Side-chain swaps in a minibinder against a bacterial HIT family protein

The starting design was a 94-residue helical minibinder that lay with its second and third helices against the target, a bacterial HIT family protein. All structures and binding effects described here were inferred by computation, and none was observed experimentally.

Target sequence: MAKHQDQCVICEQIRACREERHVGLIAELDSGFAVLGEHQLFRGYSVLLCKEPATELHELSASMRETYLREMSQLAEAVARVVRPHKLNYECLGNVVHHLHFHVFPRQLSDPDPKSPVWGQIPSGDALAHWKVNRERDGVLACEIAGALREVRAGK

Starting binder sequence: GITEEELEEIEEALEEFYETFEEFRRLAEAGELDREELREYMDRIRWQAVLAIILLKRWEKADPEGREEARRRLREVNRTLDEFLELFVEALRR

Co-folded model of the target and the binder:
Amino acid sequence: MAKHQDQCVICEQIRACREERHVGLIAELDSGFAVLGEHQLFRGYSVLLCKEPATELHELSASMRETYLREMSQLAEAVARVVRPHKLNYECLGNVVHHLHFHVFPRQLSDPDPKSPVWGQIPSGDALAHWKVNRERDGVLACEIAGALREVRAGK
Amino acid sequence: GITEEELEEIEEALEEFYETFEEFRRLAEAGELDREELREYMDRIRWQAVLAIILLKRWEKADPEGREEARRRLREVNRTLDEFLELFVEALRR
Repeated sequence: MAKHQDQCVICEQIRACREERHVGLIAELDSGFAVLGEHQLFRGYSVLLCKEPATELHELSASMRETYLREMSQLAEAVARVVRPHKLNYECLGNVVHHLHFHVFPRQLSDPDPKSPVWGQIPSGDALAHWKVNRERDGVLACEIAGALREVRAGK
Repeated sequence: GITEEELEEIEEALEEFYETFEEFRRLAEAGELDREELREYMDRIRWQAVLAIILLKRWEKADPEGREEARRRLREVNRTLDEFLELFVEALRR
């Protein structure tokens, strides 16, 4: 089994969330932090960062695992309400960054290749850099998702 | 090398990108875009810019004779995209 890494970008993002300096912060939840993904190629792309430095779902206590999966589904519902995607993709791969985190990718029919996985469609280098998450551009979106997430969690 | 068909694809991608940007700039300067319309232009420009940059990078790599022209067009696309993003943020604040 892959182990938690010494230089973990998820741990750093969690620290940024706790210090209120994460530019994509949506909300603190019980199991994790909901944040906008690092790039906004797929508008509303979000991540649920796990507060525990676990590398697999089964390494969480049963209670925390249930909370984490529930909160991932709540984030996904909030994203769907705001973005109105054709489909969501839920991805927890962790091959490069082992710390447990779930991606929620909104997919639109107007995307270039809506039936293929997102990872083959993400450009490298400077083409991606323009779409790095940005407080001025993406802050309203983060706030809308946070509001929807509060409603979802309240059963509304 | 690069084929005539590949060069035509590049020119079409650039034409679409610049036409969308000019349409956006005119409407944004006139104050005629609401938040939903601004996001729709962002969604269109994003994928047009991604496509244009990918195609220009392929040209740069594949065609030593066209490399400097591909780089020039890449710089132009990047500058236009920077301007688009600045105008978008300004319009979003209105």

The binder's second helix met target loops at Gln40 to Arg43, Pro112 and Pro123. Its third helix ran along target His130, Trp131, Glu136 and Arg137. Each candidate was made from the working design, the best so far, and compared with it.

The first candidate changed binder Arg46 to Ala. The arginine had hydrogen-bonded to the backbone of target Gln40 and rested against target Leu41 and Trp131. In short, much worse binding was predicted. Alanine kept only the Trp131 contact, and although binder Val50 now met target Leu41, the long, hydrogen-bonding side chain was apparently hard to replace.

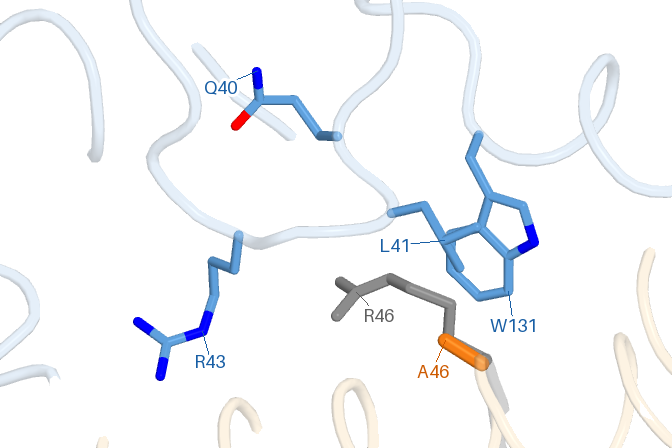
Binder Arg46 to Ala near target Gln40, Leu41 and Trp131, with the old side chain gray, the new one orange and target residues blue. Here and below, any dashes link polar atoms that lie close in one sampled model; the text goes by what most predictions agree on, which may be fewer bonds.

The second candidate combined binder Arg46 to Tyr, Ala49 to Tyr, Asp82 to Asn and Leu85 to Pro. Apart from Arg46, these residues had only grazed the target around His130 and Trp131. Against the working design, the computed outcome was strongly negative. No reliable pose emerged. Losing the arginine and placing proline within a helix were both plausible causes.

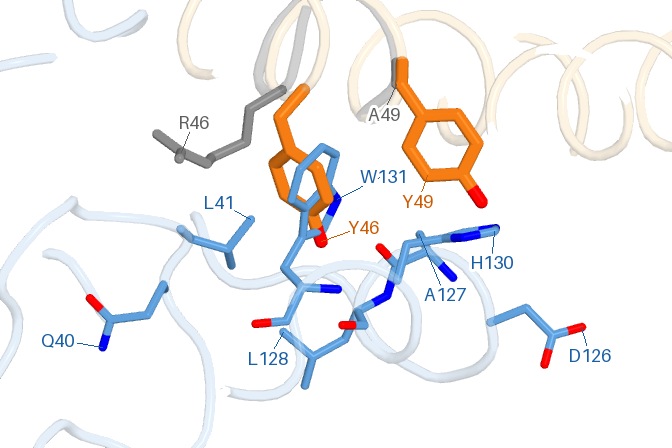
Binder Arg46 to Tyr and Ala49 to Tyr, overlaid on the earlier pose near target Leu41, His130 and Trp131.

Next, binder Arg46 to Ala was joined by Leu81 to His, Leu85 to Asn and Val89 to Ile. Leu81 had lain against target His130 and Trp131, and Val89 against target Glu136 and Arg137. The set was predicted to hinder binding greatly. The binder could not be placed with confidence, and the Arg46 swap, damaging alone, may have sufficed.

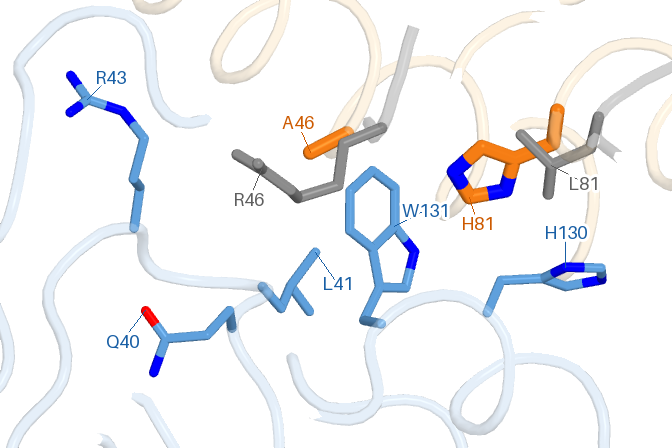
Binder Arg46 to Ala and Leu81 to His near target Leu41, His130 and Trp131.

The fourth candidate carried binder Asp43 to Ile, Ile54 to Phe and Val89 to Ile. Asp43 had formed a salt bridge with target Arg43, while Ile54 had brushed target Pro123. With these swaps, the modelled complex was much weaker. Its geometry was uncertain, but isoleucine cannot pair with a charge, so the salt bridge was one suspect.

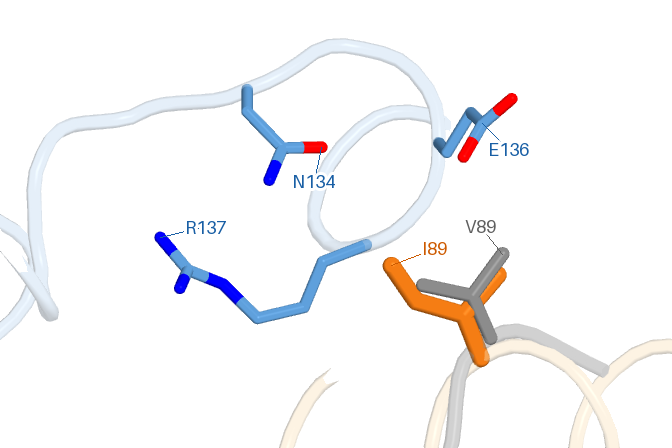
Binder Val89 to Ile near target Glu136 and Arg137.

Binder Lys57 to Arg, Phe88 to Lys and Leu92 to Tyr followed. Phe88 had leaned on target Arg137, with Lys57 just reaching target Asp126 and Leu92 skimming target Glu136 and Arg137. The prediction was for far poorer binding. No dependable pose was found, though a lysine beside target Arg137 could have brought charge repulsion.

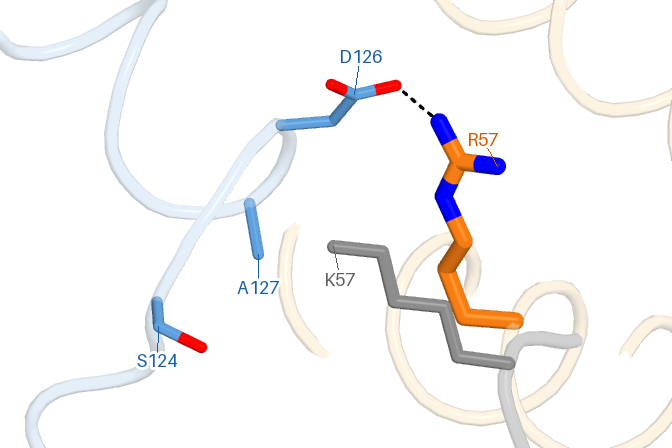
Binder Lys57 to Arg near target Asp126 and Ala127.

The sixth candidate changed binder Arg46 to Phe, Lys57 to Met and Leu81 to Gln, with Arg46 and Leu81 both having touched target Trp131. The computed effect on binding was sharply negative. The pose was unresolved. Phenylalanine offers bulk without arginine's hydrogen bonding, but its share of the loss could not be separated.

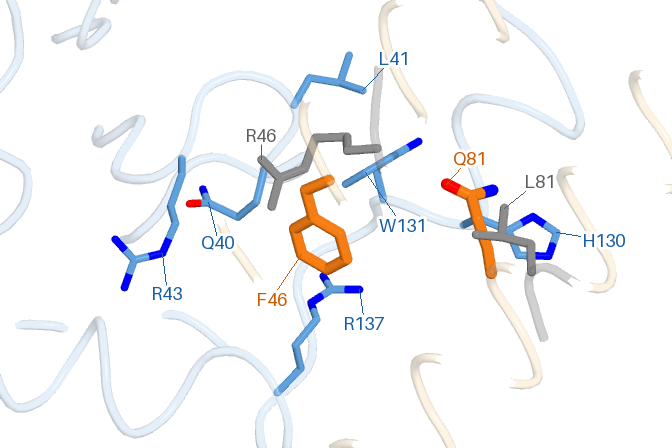
Binder Arg46 to Phe and Leu81 to Gln near target Gln40, Leu41, His130 and Trp131.

The seventh introduced binder Glu29 to Arg, Glu36 to Asp and Ile53 to Leu. Only Ile53 had made a steady contact, with target Ala127. For this binder, the swaps were predicted to help, and all were carried into the working design. Leu53 still met target Ala127 and the other two had no steady partner, so the contacts did not explain the gain.

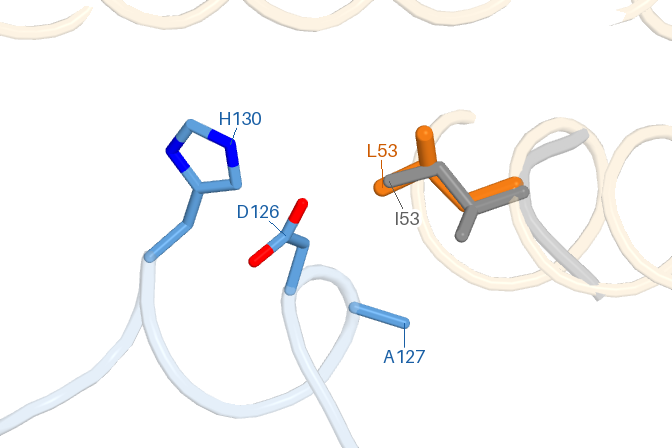
Binder Ile53 to Leu near target Asp126, Ala127 and His130.

Binder Met42 to Gln was then tried alone. The methionine had sat against target Trp131 and Arg137. Once glutamine was introduced, the predicted complex was tighter, and this became the working design. Gln42 retained only Trp131, which binder Phe84 now touched in place of Leu81. Binder Arg46 shifted its hydrogen bond from the backbone of target Gln40 to that of Leu41. A polar side chain of similar length may have suited these charged surroundings better.

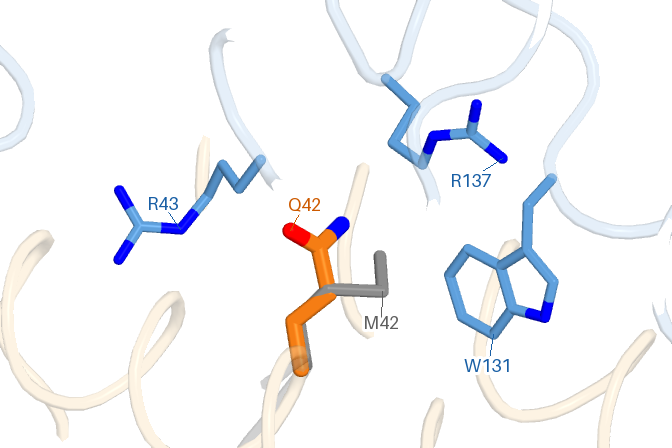
Binder Met42 to Gln near target Arg43, Trp131 and Arg137.

The ninth candidate combined binder Arg39 to Tyr, Ile54 to Leu, Phe88 to Ile and Arg93 to Ser. Arg39 had paired with target Glu144 while lying near the like charge of target Arg43. The others had touched target Pro123, Arg137 and, faintly, Glu136, respectively. The upshot was much worse predicted binding. Tyr39 stayed against target Arg43, but Leu54 loosened, Ile88 and Ser93 had no steady partner, and binder Trp47 lost a hydrogen bond to target Asp111. The accumulated losses probably mattered.

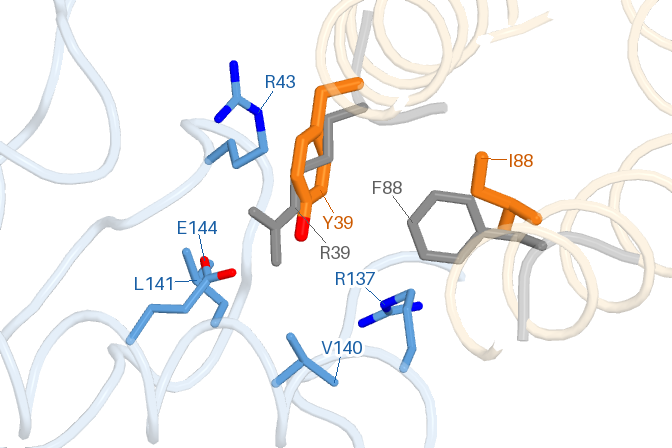
Binder Arg39 to Tyr and Phe88 to Ile near target Arg43, Arg137 and Glu144.

The tenth made binder Arg39 to Glu, Arg46 to Glu, Leu81 to Val and Leu92 to Tyr. Both arginines had faced the target's Leu41 to Arg43 loop, while Leu81 had contacted target His130 and Leu92 target Val140. Relative to the working design, computed binding fell steeply. No trustworthy pose resulted. Among other possible causes, Glu46 could not donate a side-chain hydrogen bond to the target backbone.

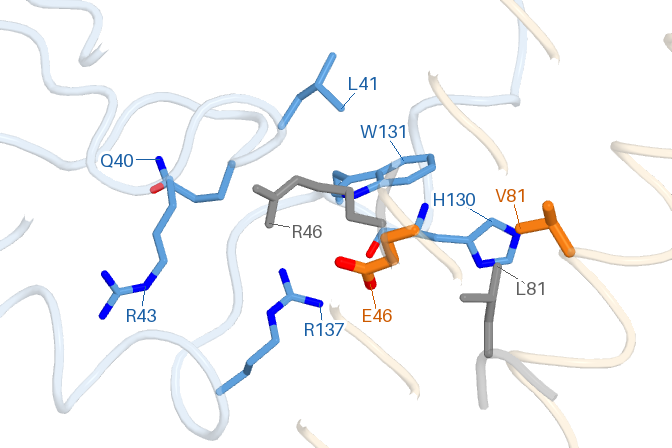
Binder Arg46 to Glu and Leu81 to Val near target Leu41, Arg43, His130 and Trp131.

Binder Leu81 to Met, Phe88 to Tyr and Val89 to Ile came next, at positions facing target His130, Arg137 and Glu136. Together they were predicted to be about neutral for binding and were not kept. Each preserved its contacts, and Met81 also reached target Trp131 as binder Phe84 left it. Similar side chains seemed to be tolerated here.

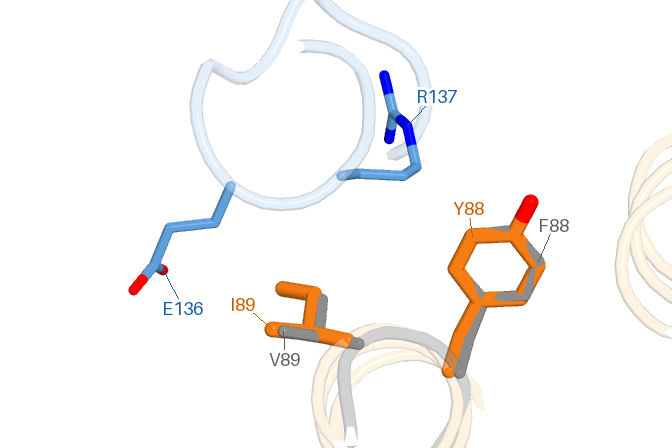
Binder Val89 to Ile and Phe88 to Tyr near target Glu136 and Arg137.

The twelfth candidate carried binder Tyr18 to Asn, Arg39 to Tyr, Leu85 to Ser and Arg93 to Asn. Tyr18 had no steady contact, Arg39 lay between target Arg43 and Glu144, Leu85 touched target Arg137, and Arg93 grazed target Glu136. With these in place, the modelled complex was tighter, and all four entered the working design. Tyr39 rested on target Arg43 without repulsion, and binder Arg35 settled against target Glu144, although binder Arg46 now neared target Arg43. Ser85 lost its contact and Asn93 brushed target Val140. Charge relief at position 39 may have contributed, but the same tyrosine had appeared in the much poorer ninth candidate and could not be credited alone.

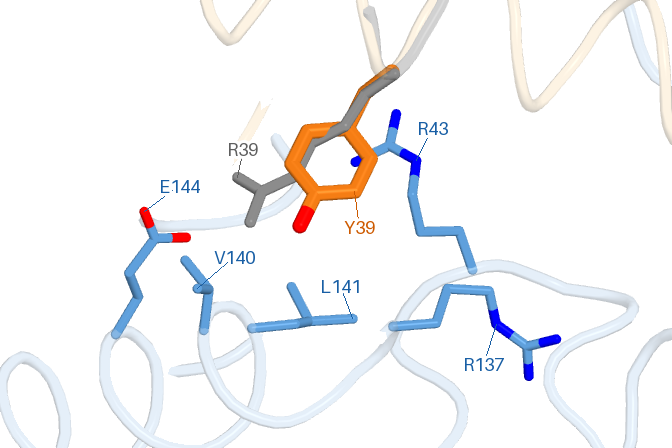
Binder Arg39 to Tyr near target Arg43 and Glu144.

Binder Leu81 to Ser altered a residue lying against target His130. Put briefly, worse binding was expected. The backbone of Ser81 and binder Asp82 both gained hydrogen bonds to that histidine, while binder Leu53 slipped off target Asp126 and Arg35 no longer pressed on target Glu144. The new polar contacts apparently did not repay the loss of a larger nonpolar side chain.

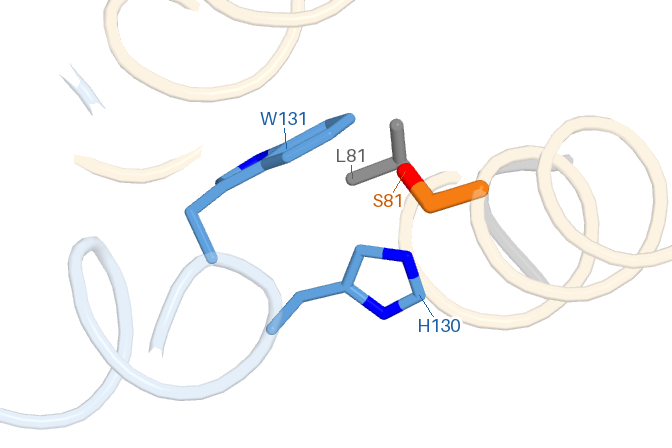
Binder Leu81 to Ser near target His130 and Trp131.

The fourteenth candidate changed binder Trp47 to Gln. The tryptophan had nestled against target Leu41, Phe42 and Pro112 and hydrogen-bonded to target Asp111. The computed outcome was heavily negative for binding. The binder had no well-defined placement, suggesting that glutamine's hydrogen-bonding ability could not replace a broad ring on this nonpolar patch.

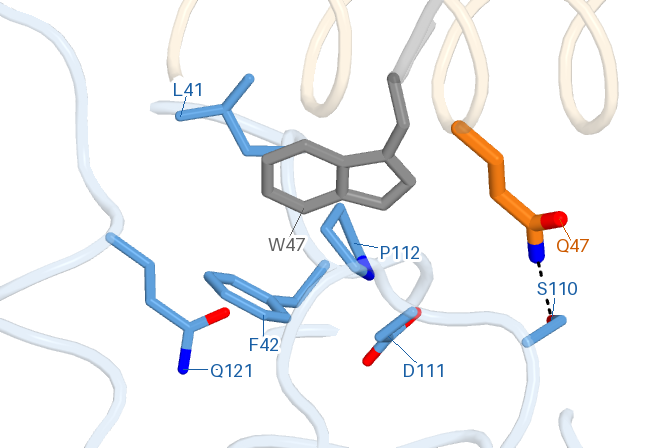
Binder Trp47 to Gln near target Leu41, Phe42, Asp111 and Pro112.

The fifteenth combined binder Arg35 to Ala, Gln42 to Leu, Asp43 to Ser and Asn93 to Tyr. Arg35 and Asp43 had formed salt bridges with target Glu144 and Arg43, Gln42 had met target Trp131, and Asn93 had skimmed target Val140. These swaps were predicted to hinder binding severely. No credible pose was obtained, perhaps because both charge pairs were removed.

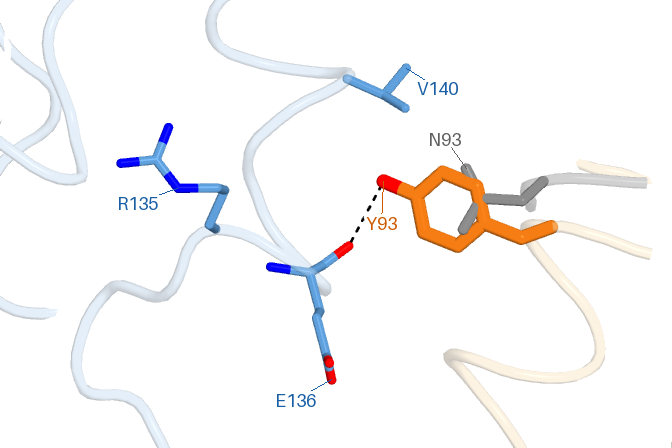
Binder Asn93 to Tyr near target Glu136 and Val140.

Binder Leu92 to Lys replaced a side chain resting on target Val140. With lysine introduced, the predicted complex was far weaker. The pose was uncertain, but a positive charge would likely be a poor match for a nonpolar spot near target Arg137.

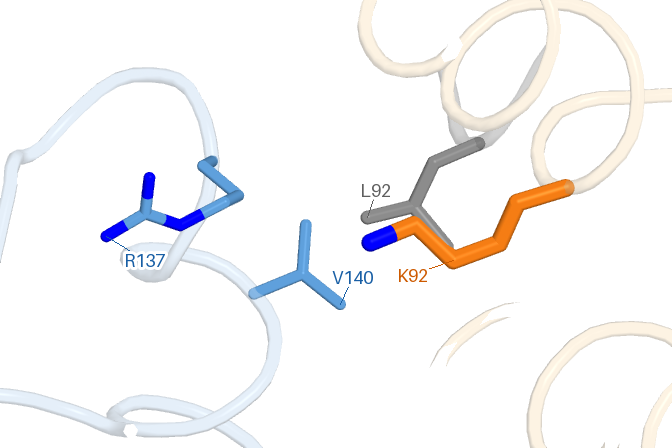
Binder Leu92 to Lys near target Arg137 and Val140.

The seventeenth candidate made binder Tyr39 to Ile, Arg46 to Pro and Asn78 to Gly. Tyr39 had covered target Arg43, Arg46 had bonded to the backbone of target Leu41, and Asn78 to target Asp126 and His130. Overall, much poorer binding was predicted. Ile39 kept its contact, but Pro46 touched only target Trp131, Gly78 scarcely reached target His130, and binder Asp36 lost a salt bridge with target Arg84. The missing hydrogen bonds and two helix-destabilizing residues were likely contributors.

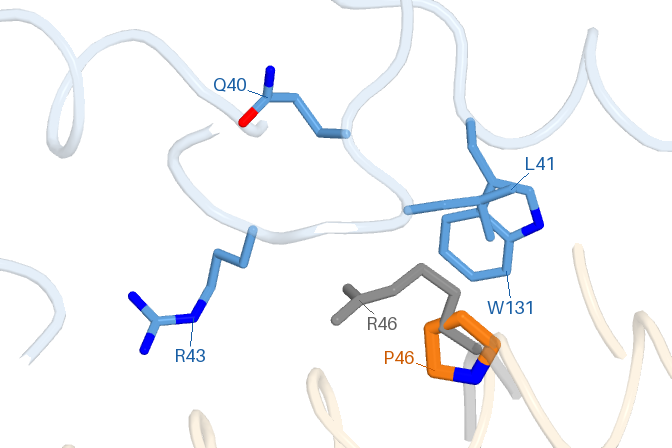
Binder Arg46 to Pro near target Gln40, Leu41 and Trp131.

The eighteenth introduced binder Leu53 to Ile, Phe84 to Ser, Leu92 to Phe and Asn93 to Arg. Leu53 had touched target Asp126 and Ala127, and Leu92 target Val140, while Phe84 and Asn93 had grazed target Trp131 and Val140. Compared with the working design, computed binding was far worse. Phe92 still met target Val140, but Ile53 and Asn78 both lost target Asp126, and Ser84 and Gln42 both left target Trp131. The loosening appeared widespread and could not be traced to one swap.

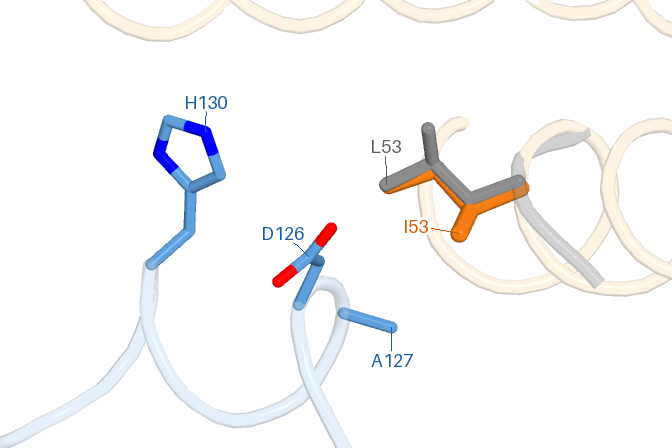
Binder Leu53 to Ile near target Asp126, Ala127 and His130.

The best design overall was the twelfth candidate, which had a confidently modelled interface and far better predicted binding than the start. It carried binder Tyr18 to Asn, Glu29 to Arg, Glu36 to Asp, Arg39 to Tyr, Met42 to Gln, Ile53 to Leu, Leu85 to Ser and Arg93 to Asn.

Final binder sequence: GITEEELEEIEEALEEFNETFEEFRRLARAGELDRDELYEYQDRIRWQAVLALILLKRWEKADPEGREEARRRLREVNRTLDEFSELFVEALNR

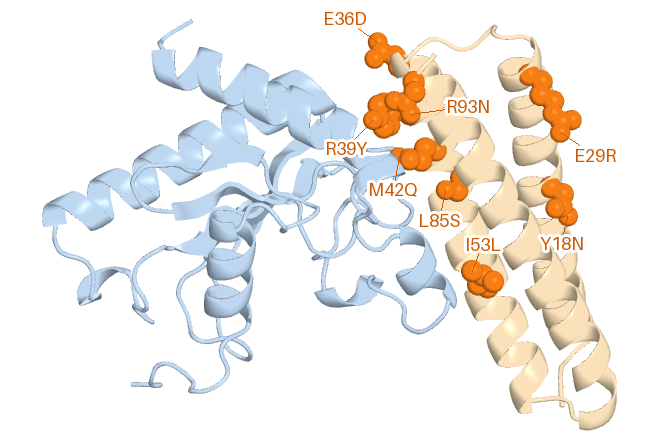
The final complex, with the target pale blue, the binder pale orange and side chains that differ from the start as orange spheres.

The predictions most clearly favored binder Arg46 reaching the target backbone around Leu41, a large aromatic Trp47 against target Leu41, Phe42 and Pro112, and nonpolar leucines at binder positions 81 and 92 against target His130 and Val140. They also preferred glutamine to methionine at binder position 42, beside target Trp131. Support was less direct for binder Arg35, Asp36 and Asp43 pairing with target Glu144, Arg84 and Arg43, and for Asn78 bonding to target Asp126 and His130. The same held for uncharged Tyr39 on target Arg43, Leu53 on target Ala127 and an aromatic at position 88 on target Arg137. The predictions argued against replacing binder Arg46 or Trp47, shrinking Leu81 to a small polar residue or putting a positive charge at position 92 and, more tentatively, against removing the binder's remaining salt bridges or placing proline in its interface helices.